The target was a bacterial Apea-like HEPN domain-containing protein.

Target sequence: MKGTPSGPQIDPADWATLFTNFQTLVIATEGVLDYFLHPQSISNRPVMLNTLLQSLLWFHEGCKEPDDLRAVVDFAASLDALGKGRKVGGILTMLEARLGIVRTDPINGNLDAPTFKSVVQDIYEDGRSRAIHGTNNKIGHDWERTRALSETIARMALIACMDWSVANPTSNEPDDFKK

Starting minibinder sequence: MKEILEKYKEEAEKIISAASESLSEEDRKKFKEAVAEIAELIKNADEETFEEKEEKVLELLRAFIEFMVDYFRFKRR

Folding the sequences together gives this model.
């Protein structure tokens, strides 16, 4: 965790609702871990729990990655898991549904800030391009800032999807994160 | 299994200690309770399955601890 208060600002009032119930986050985490440890147990939700598991593991890879560009790739993979591999469009639809954002809005109260759409495009397209080509197409780009944004968005998306999963305990369809 | 549970608790304490300035006493208690609940889940796991998945379980446990600590840090900002 970088711990800088002057990093990317994603401060809309709608963020506050993500942290209203720590116990919900614990319940979701226990469900994912229980599924991972007890694959032979009776589970009605293997697709949902595996999706949350994969997203969490990619998020963790991003957090421990020392190279900023590589970390962005990991956070993009975490988001893509929640969007069910439907790229920028799937991720944005999920973010709108789960976080209540509008993709064309600035990411914070600064009207000069990038939009959620442009940030997700940077995260996904640049991560995918780097993985495919092995090159940095945007030399001189502030990858430290992009990493901080991707981590924040991925963390919030994962929290919101875990929250949704607990509130909808019969769902085994991760595409529901977009509704 | 017992050795891995002790390693998990040790890692949790390291992360809590590193975040101590960011956590209130109440938040530290809630976090420790969550760590204990997750440890109980692992204790009840099938031993053969756990040994087969040991490395990935440790990675997952570390991810859960870090994610939970980040939750409390984010709440304070």
């Amino acid at each position: 965790m970088k711990g800088t208060p002057s990093g990317p600002q994603i401060d809309p009032a709608d963020w506050a609702t993500l942290f209203t119930n720590f116990q919900t986050l614990v319940i979701a985490t226990e469900g994912v871990l229980d599924y991972f440890l007890h694959p032979q147990s009776i589970s009605n939700r293997p697709v949902m729990l595996n999706t949350l598991l994969q997203s969490l593991l990619w998020f963790h890879e991003g957090c421990k990655e020392p190279d900023d560009l590589r970390a962005v790739v990991d956070f993009a993979a975490s988001l893509d898991a929640l969007g069910k591999g439907r790229k920028v469009g799937g991720i944005l639809t999920m973010l709108e549904a789960r976080l209540g954002i509008v993709r064309t809005d600035p990411i914070n109260g600064n009207l000069d800030a990038p939009t959620f759409k442009s940030v997700v495009q940077d995260i996904y397209e640049d991560g995918r391009s780097r993985a495919i080509h092995g090159t940095n197409n945007k030399i001189g780009h502030d990858w430290e800032r992009t990493r901080a944004l991707s981590e924040t968005i991925a963390r919030m998306a994962l929290i919101a999807c875990m929250d949704w999963s607990v509130a909808n305990p019969t769902s085994n369809e991760p595409d529901d994160f977009k509704k | 299994m017992k050795e891995i549970l002790e390693k998990y608790k040790e890692e949790a304490e390291k992360i809590i200690s590193a975040a101590s300035e960011s956590l209130s006493e109440e938040d530290r208690k809630k976090f420790k309770e969550a760590v204990a609940e997750i440890a109980e889940l692992i204790k009840n796991a099938d031993e053969e399955t756990f040994e087969e998945k040991e490395e990935k379980v440790l990675e997952l446990l570390r991810a859960f601890i870090e994610f939970m600590v980040d939750y409390f840090r984010f709440k304070r900002r």

All structures here were modelled, so every effect on binding is a prediction rather than a measurement.

The first variant changed the binder's L to I at position 41, in helix 2, and A to F at position 45, in a loop. Neither original residue had assignable contacts, because the starting design had no reliable placement on the target. Predicted binding was reduced. The variant could not be placed either, leaving the loss unexplained, and the starting design remained the incumbent, or best so far.

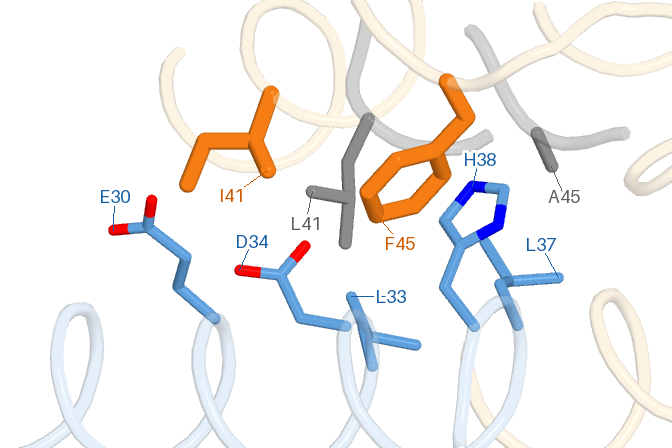
The replacements at positions 41 and 45 with target L33, L37 and H38, showing old side chains in gray, new ones in orange and target residues in blue. Dashes in these pictures mark polar contacts in a single prediction; the discussion ignores those that don't recur across predictions.

Next came E to Y at position 37 in helix 2, D to E at loop position 46, and D to N at position 70 in helix 4, all acidic residues without known partners. This combination reduced predicted binding. It removed negative charge, but no trustworthy interface emerged to show whether that mattered.

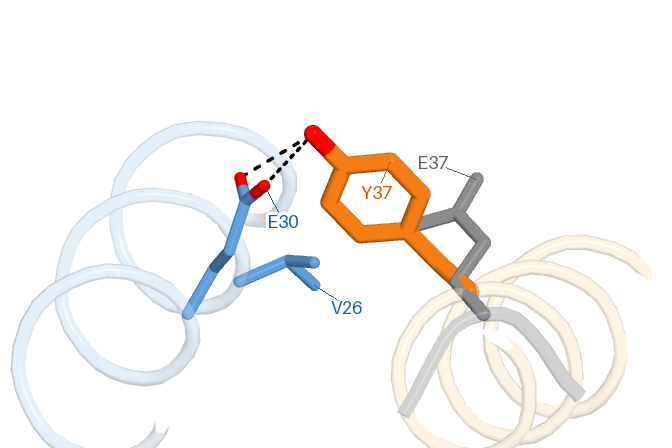
E to Y at position 37, with target V26 and E30.

Another variant combined A to L at position 34 and E to V at position 37, both in helix 2, with E to V at position 66 in helix 4. The original contacts were again unknown. Predicted binding fell below the incumbent's, and the added hydrophobic surface brought no definite binding arrangement.

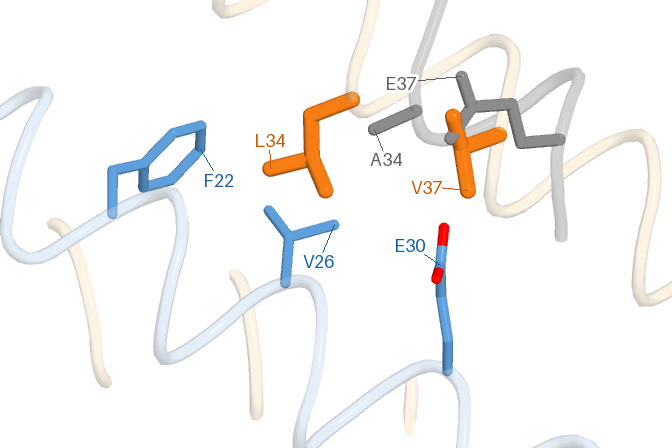
The replacements at positions 34 and 37, with target F22, V26 and E30.

N to Y at position 44 in helix 2 was tried with L to E at position 61 and M to A at position 68 in helix 4, none of which had established contacts. The result was reduced predicted binding. Losing hydrophobic side chains may have hurt, but the model was too uncertain to tell.

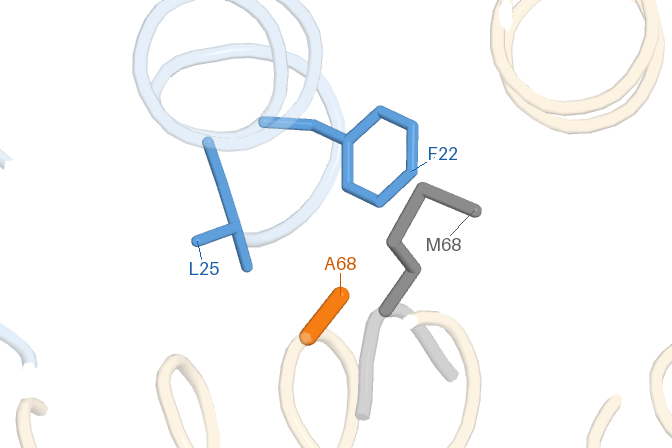
M to A at position 68, with target F22 and L25 and the old binder overlaid on the new pose.

Neighboring aromatics in helix 4, their partners also undefined, were then replaced: Y to H at position 71 and F to M at position 72. Predicted binding was essentially unchanged. The binder still lacked a reliable position, and the incumbent stayed.

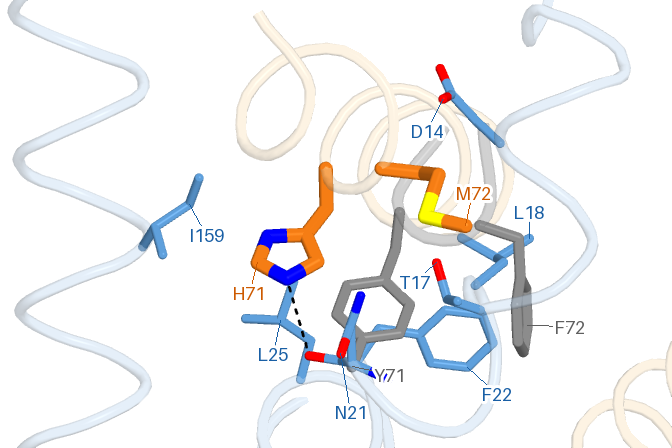
The replacements at positions 71 and 72, with target L18, N21, F22 and L25 and the old binder overlaid on the new pose.

The following variant carried F to Y at position 50 in helix 3, K to I at loop position 53, and D to G at position 70 in helix 4. What the originals touched was unresolved. These replacements left predicted binding about the same, produced no interpretable interface and were not kept.

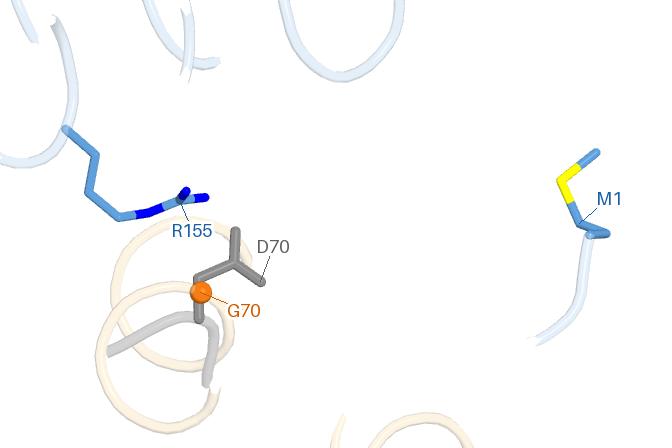
D to G at position 70, with target M1 and R155.

Still on the unplaced starting design, Y to F at position 8 in helix 1 was combined with T to I at position 49 in helix 3 and E to K at position 59 in helix 4. Predicted binding was greatly improved, and a defined interface appeared. The binder's I49 rested against target P39, while its K59 lay against target H60 and formed a salt bridge with target E61. Binder F8 made no consistent contact. The charge reversal plausibly turned repulsion into attraction, and isoleucine suited the nonpolar proline ring, although neither was tested alone. This variant became the incumbent.

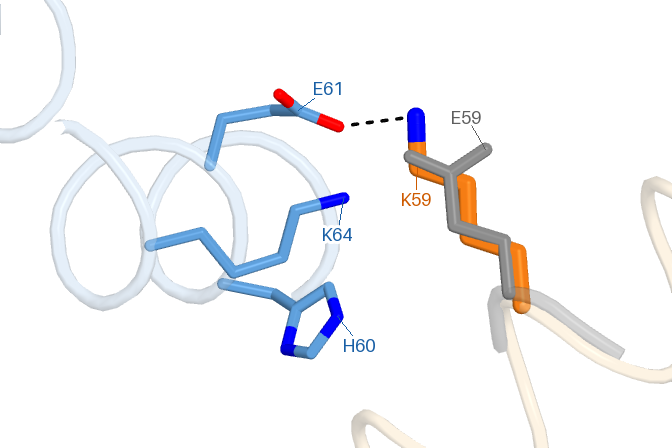
E to K at position 59, with target H60, E61 and K64.

The next replacements were A to Q at position 45 and F to L at position 64. The loop alanine had touched target L37, and the phenylalanine, in helix 4, had reached target T29, V32, L33 and L56. Predicted binding was sharply reduced, and the binder could no longer be placed reliably. Glutamine may have been too large or polar beside target L37, but this variant could not separate that from the change at position 64.

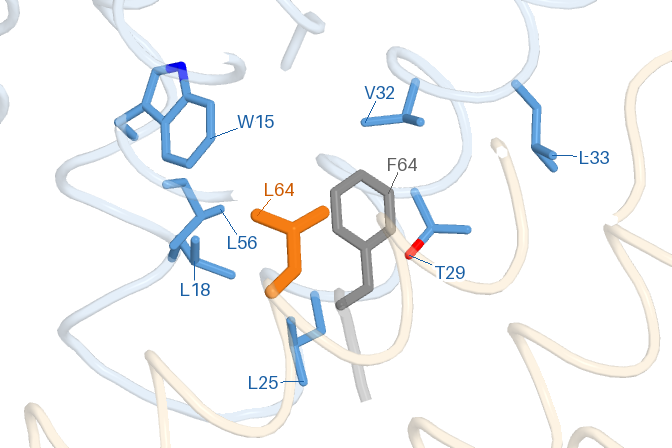
F to L at position 64, with target T29, V32, L33 and L56.

K to S at position 30 and L to Q at position 41, both in helix 2, were paired with F to L at position 74 in helix 4. On the target, the lysine had touched F22, the leucine E30 and L33, and the phenylalanine F19 and R155. A large reduction in predicted binding followed. Binder S30 still met target F22, but Q41 lost target L33, and L74 traded target F19 for W15. Binder V57, L60 and F64 also lost their respective contacts with target L37, F36 and L33. A polar glutamine may have loosened this hydrophobic patch, with the missing aromatic ring possibly adding to the cost.

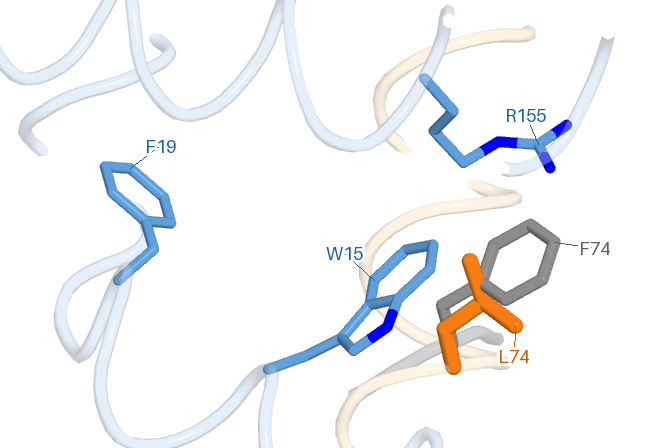
F to L at position 74, with target W15, F19 and R155.

A single replacement, F to V at position 64, removed the ring that had lain against target T29, V32, L33 and L56. It greatly improved predicted binding and was carried forward. Valine touched only target T29 and L33, and binder K53 and A63 lost contact with target F36 and L56, respectively. However, the backbone of binder N44 now hydrogen-bonded to target H38, while binder D46 packed against that histidine and formed a backbone-to-backbone hydrogen bond with target L37. The smaller side chain probably let the binder settle differently, giving up local packing for a better fit at the loop.

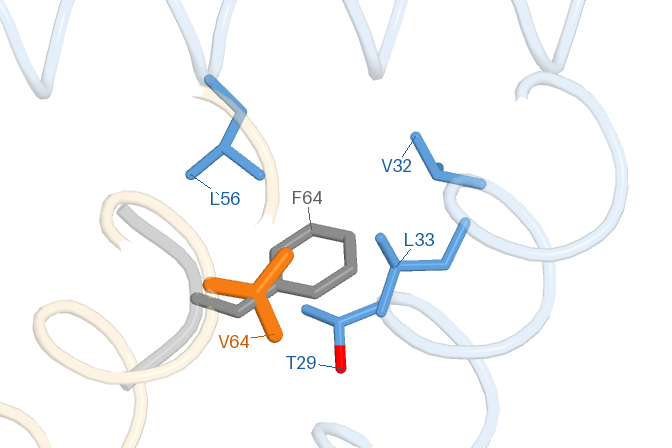
F to V at position 64, with target T29, V32, L33 and L56.

Within helix 4, V to I at position 64 was then combined with M to Y at position 68. Valine had contacted target T29 and L33, and methionine target F22 and V26. Predicted binding was improved, making this the incumbent. Isoleucine kept valine's partners, while tyrosine kept methionine's, added packing against target L25 and T29, and hydrogen-bonded to T29. Elsewhere, binder E66 and Y71 lost hydrogen bonds to target H60 and the N21 backbone, respectively, and binder D70 approached the similarly charged target E151. Tyrosine's ring and hydroxyl seemed the likelier source of the gain, though its effect was not isolated.

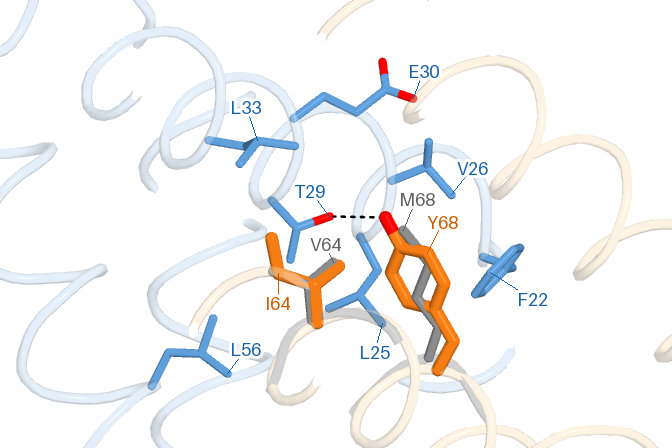
The replacements at positions 64 and 68, with target F22, L25, V26, T29 and L33.

Another variant made F to L at position 67 and F to M at position 74, both in helix 4, plus R to A at the terminal position 77. Binder F67 had nestled among target L25, L56, F59, L158, I159 and M162, and binder F74 against target F19, T152, R155 and M156. The arginine had no lasting partner. Predicted binding was strongly reduced, and the binder shifted. Its L67 retained only target F59 and L158 while picking up R155, and its M74 touched only target W15. Contacts along helix 2 also rearranged. The large rings had probably anchored helix 4, though their separate contributions remained unknown.

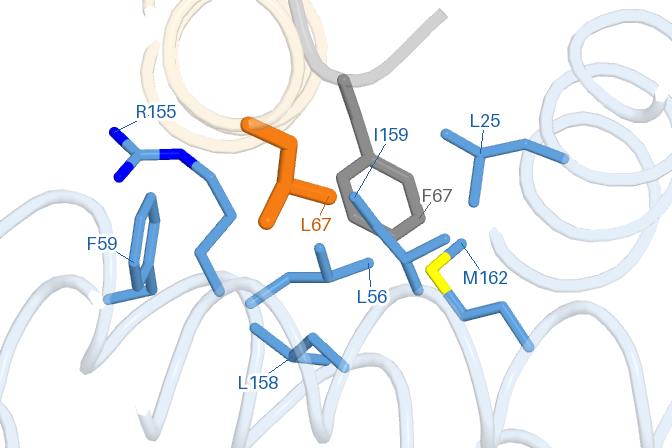
F to L at position 67, with target L25, L56, F59, R155 and L158 and the old binder overlaid on the new pose.

S to D at position 22 in helix 1 accompanied A to I at position 63 and Y to M at position 68 in helix 4. The serine had no regular contact, the alanine touched target H60, and the tyrosine spanned target F22, L25, V26 and T29. Together they reduced predicted binding. Binder D22 found no partner and I63 added target L56, but M68 lost target L25 and T29, including the hydrogen bond. Binder E37, I38 and A45 also lost packing. This supported a role for tyrosine, although extra bulk at position 63 may also have disturbed the fit.

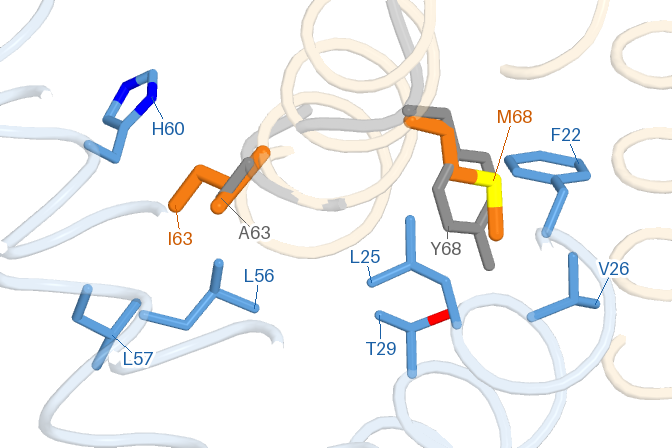
The replacements at positions 63 and 68, with target F22, L25, T29, L56 and H60.

A to K at position 45 was tested alone, replacing the loop methyl group that rested on target L37. Predicted binding was greatly reduced, and no dependable arrangement remained. The site probably had little spare room, an inference consistent with the earlier losses in variants carrying phenylalanine or glutamine there.

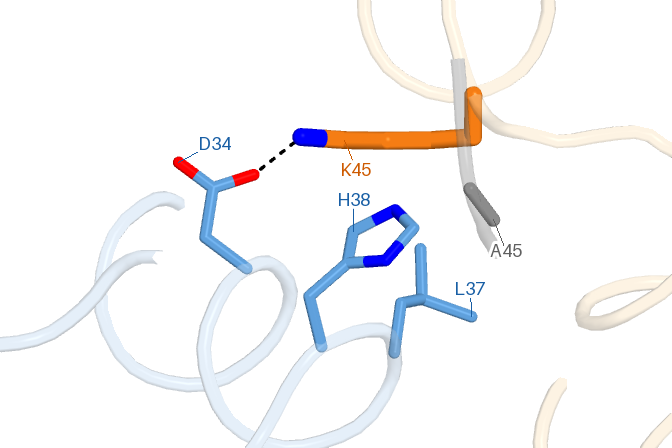
A to K at position 45, with target D34, L37 and H38.

A further variant altered helix 4 with I to E at position 64, Y to F at position 71 and K to A at position 75. Isoleucine had touched target T29 and L33, and lysine target F19. Tyrosine had packed against target F19, F22 and L25 while hydrogen-bonding to the backbone of F19 and F22. Predicted binding was reduced. Binder E64 exchanged target L33 for L56, F71 kept the packing without the hydrogen bonds, and A75 still reached target F19. Placing a charge among nonpolar residues and removing the hydroxyl were both plausible causes.

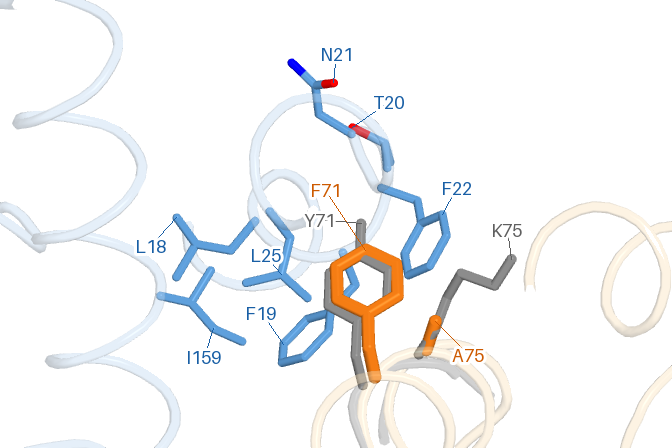
The replacements at positions 71 and 75, with target F19, F22 and L25.

The best design overall differed from the start by carrying F8, I49, K59, I64 and Y68. Its predicted binding was greatly improved, and its interface was modelled with confidence.

Final sequence: MKEILEKFKEEAEKIISAASESLSEEDRKKFKEAVAEIAELIKNADEEIFEEKEEKVLKLLRAIIEFYVDYFRFKRR

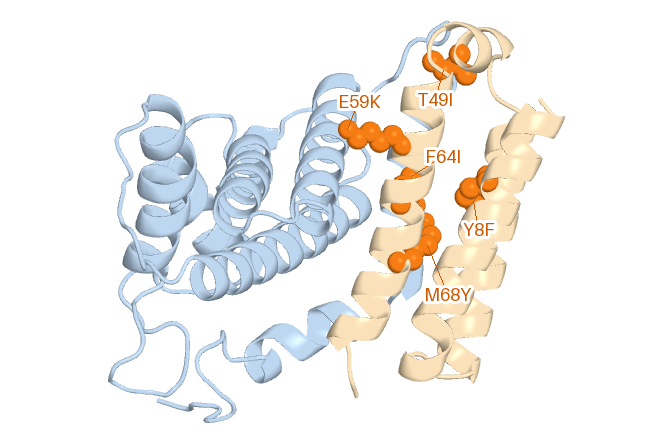
The final complex, with the target in pale blue, the binder in pale orange and side chains that differ from the start as orange spheres.

The predictions favored a binder whose helix 4 laid aromatic side chains into the target's hydrophobic surface: F67 in the pocket around target F59 and I159, F74 against target F19 and M156, and tyrosines at 68 and 71 that combined packing with hydrogen bonds. Position 64 suited a compact, branched hydrophobic residue, valine or isoleucine. Binder L41, I49, V57 and L60 covered the target's nonpolar residues from L33 to P39, beside a small A45 and the backbone hydrogen bonds of binder N44 and D46. Complementary charges paired binder K59, E66 and D70 with target E61, K64 and R155, respectively.

The predictions argued most directly against lysine at position 45 and phenylalanine at 64. With less certainty, because the replacements came in groups, they also disfavored other large residues at 45, polar or charged side chains at 41 and 64, and loss of the rings at 67 and 74 or the tyrosines at 68 and 71.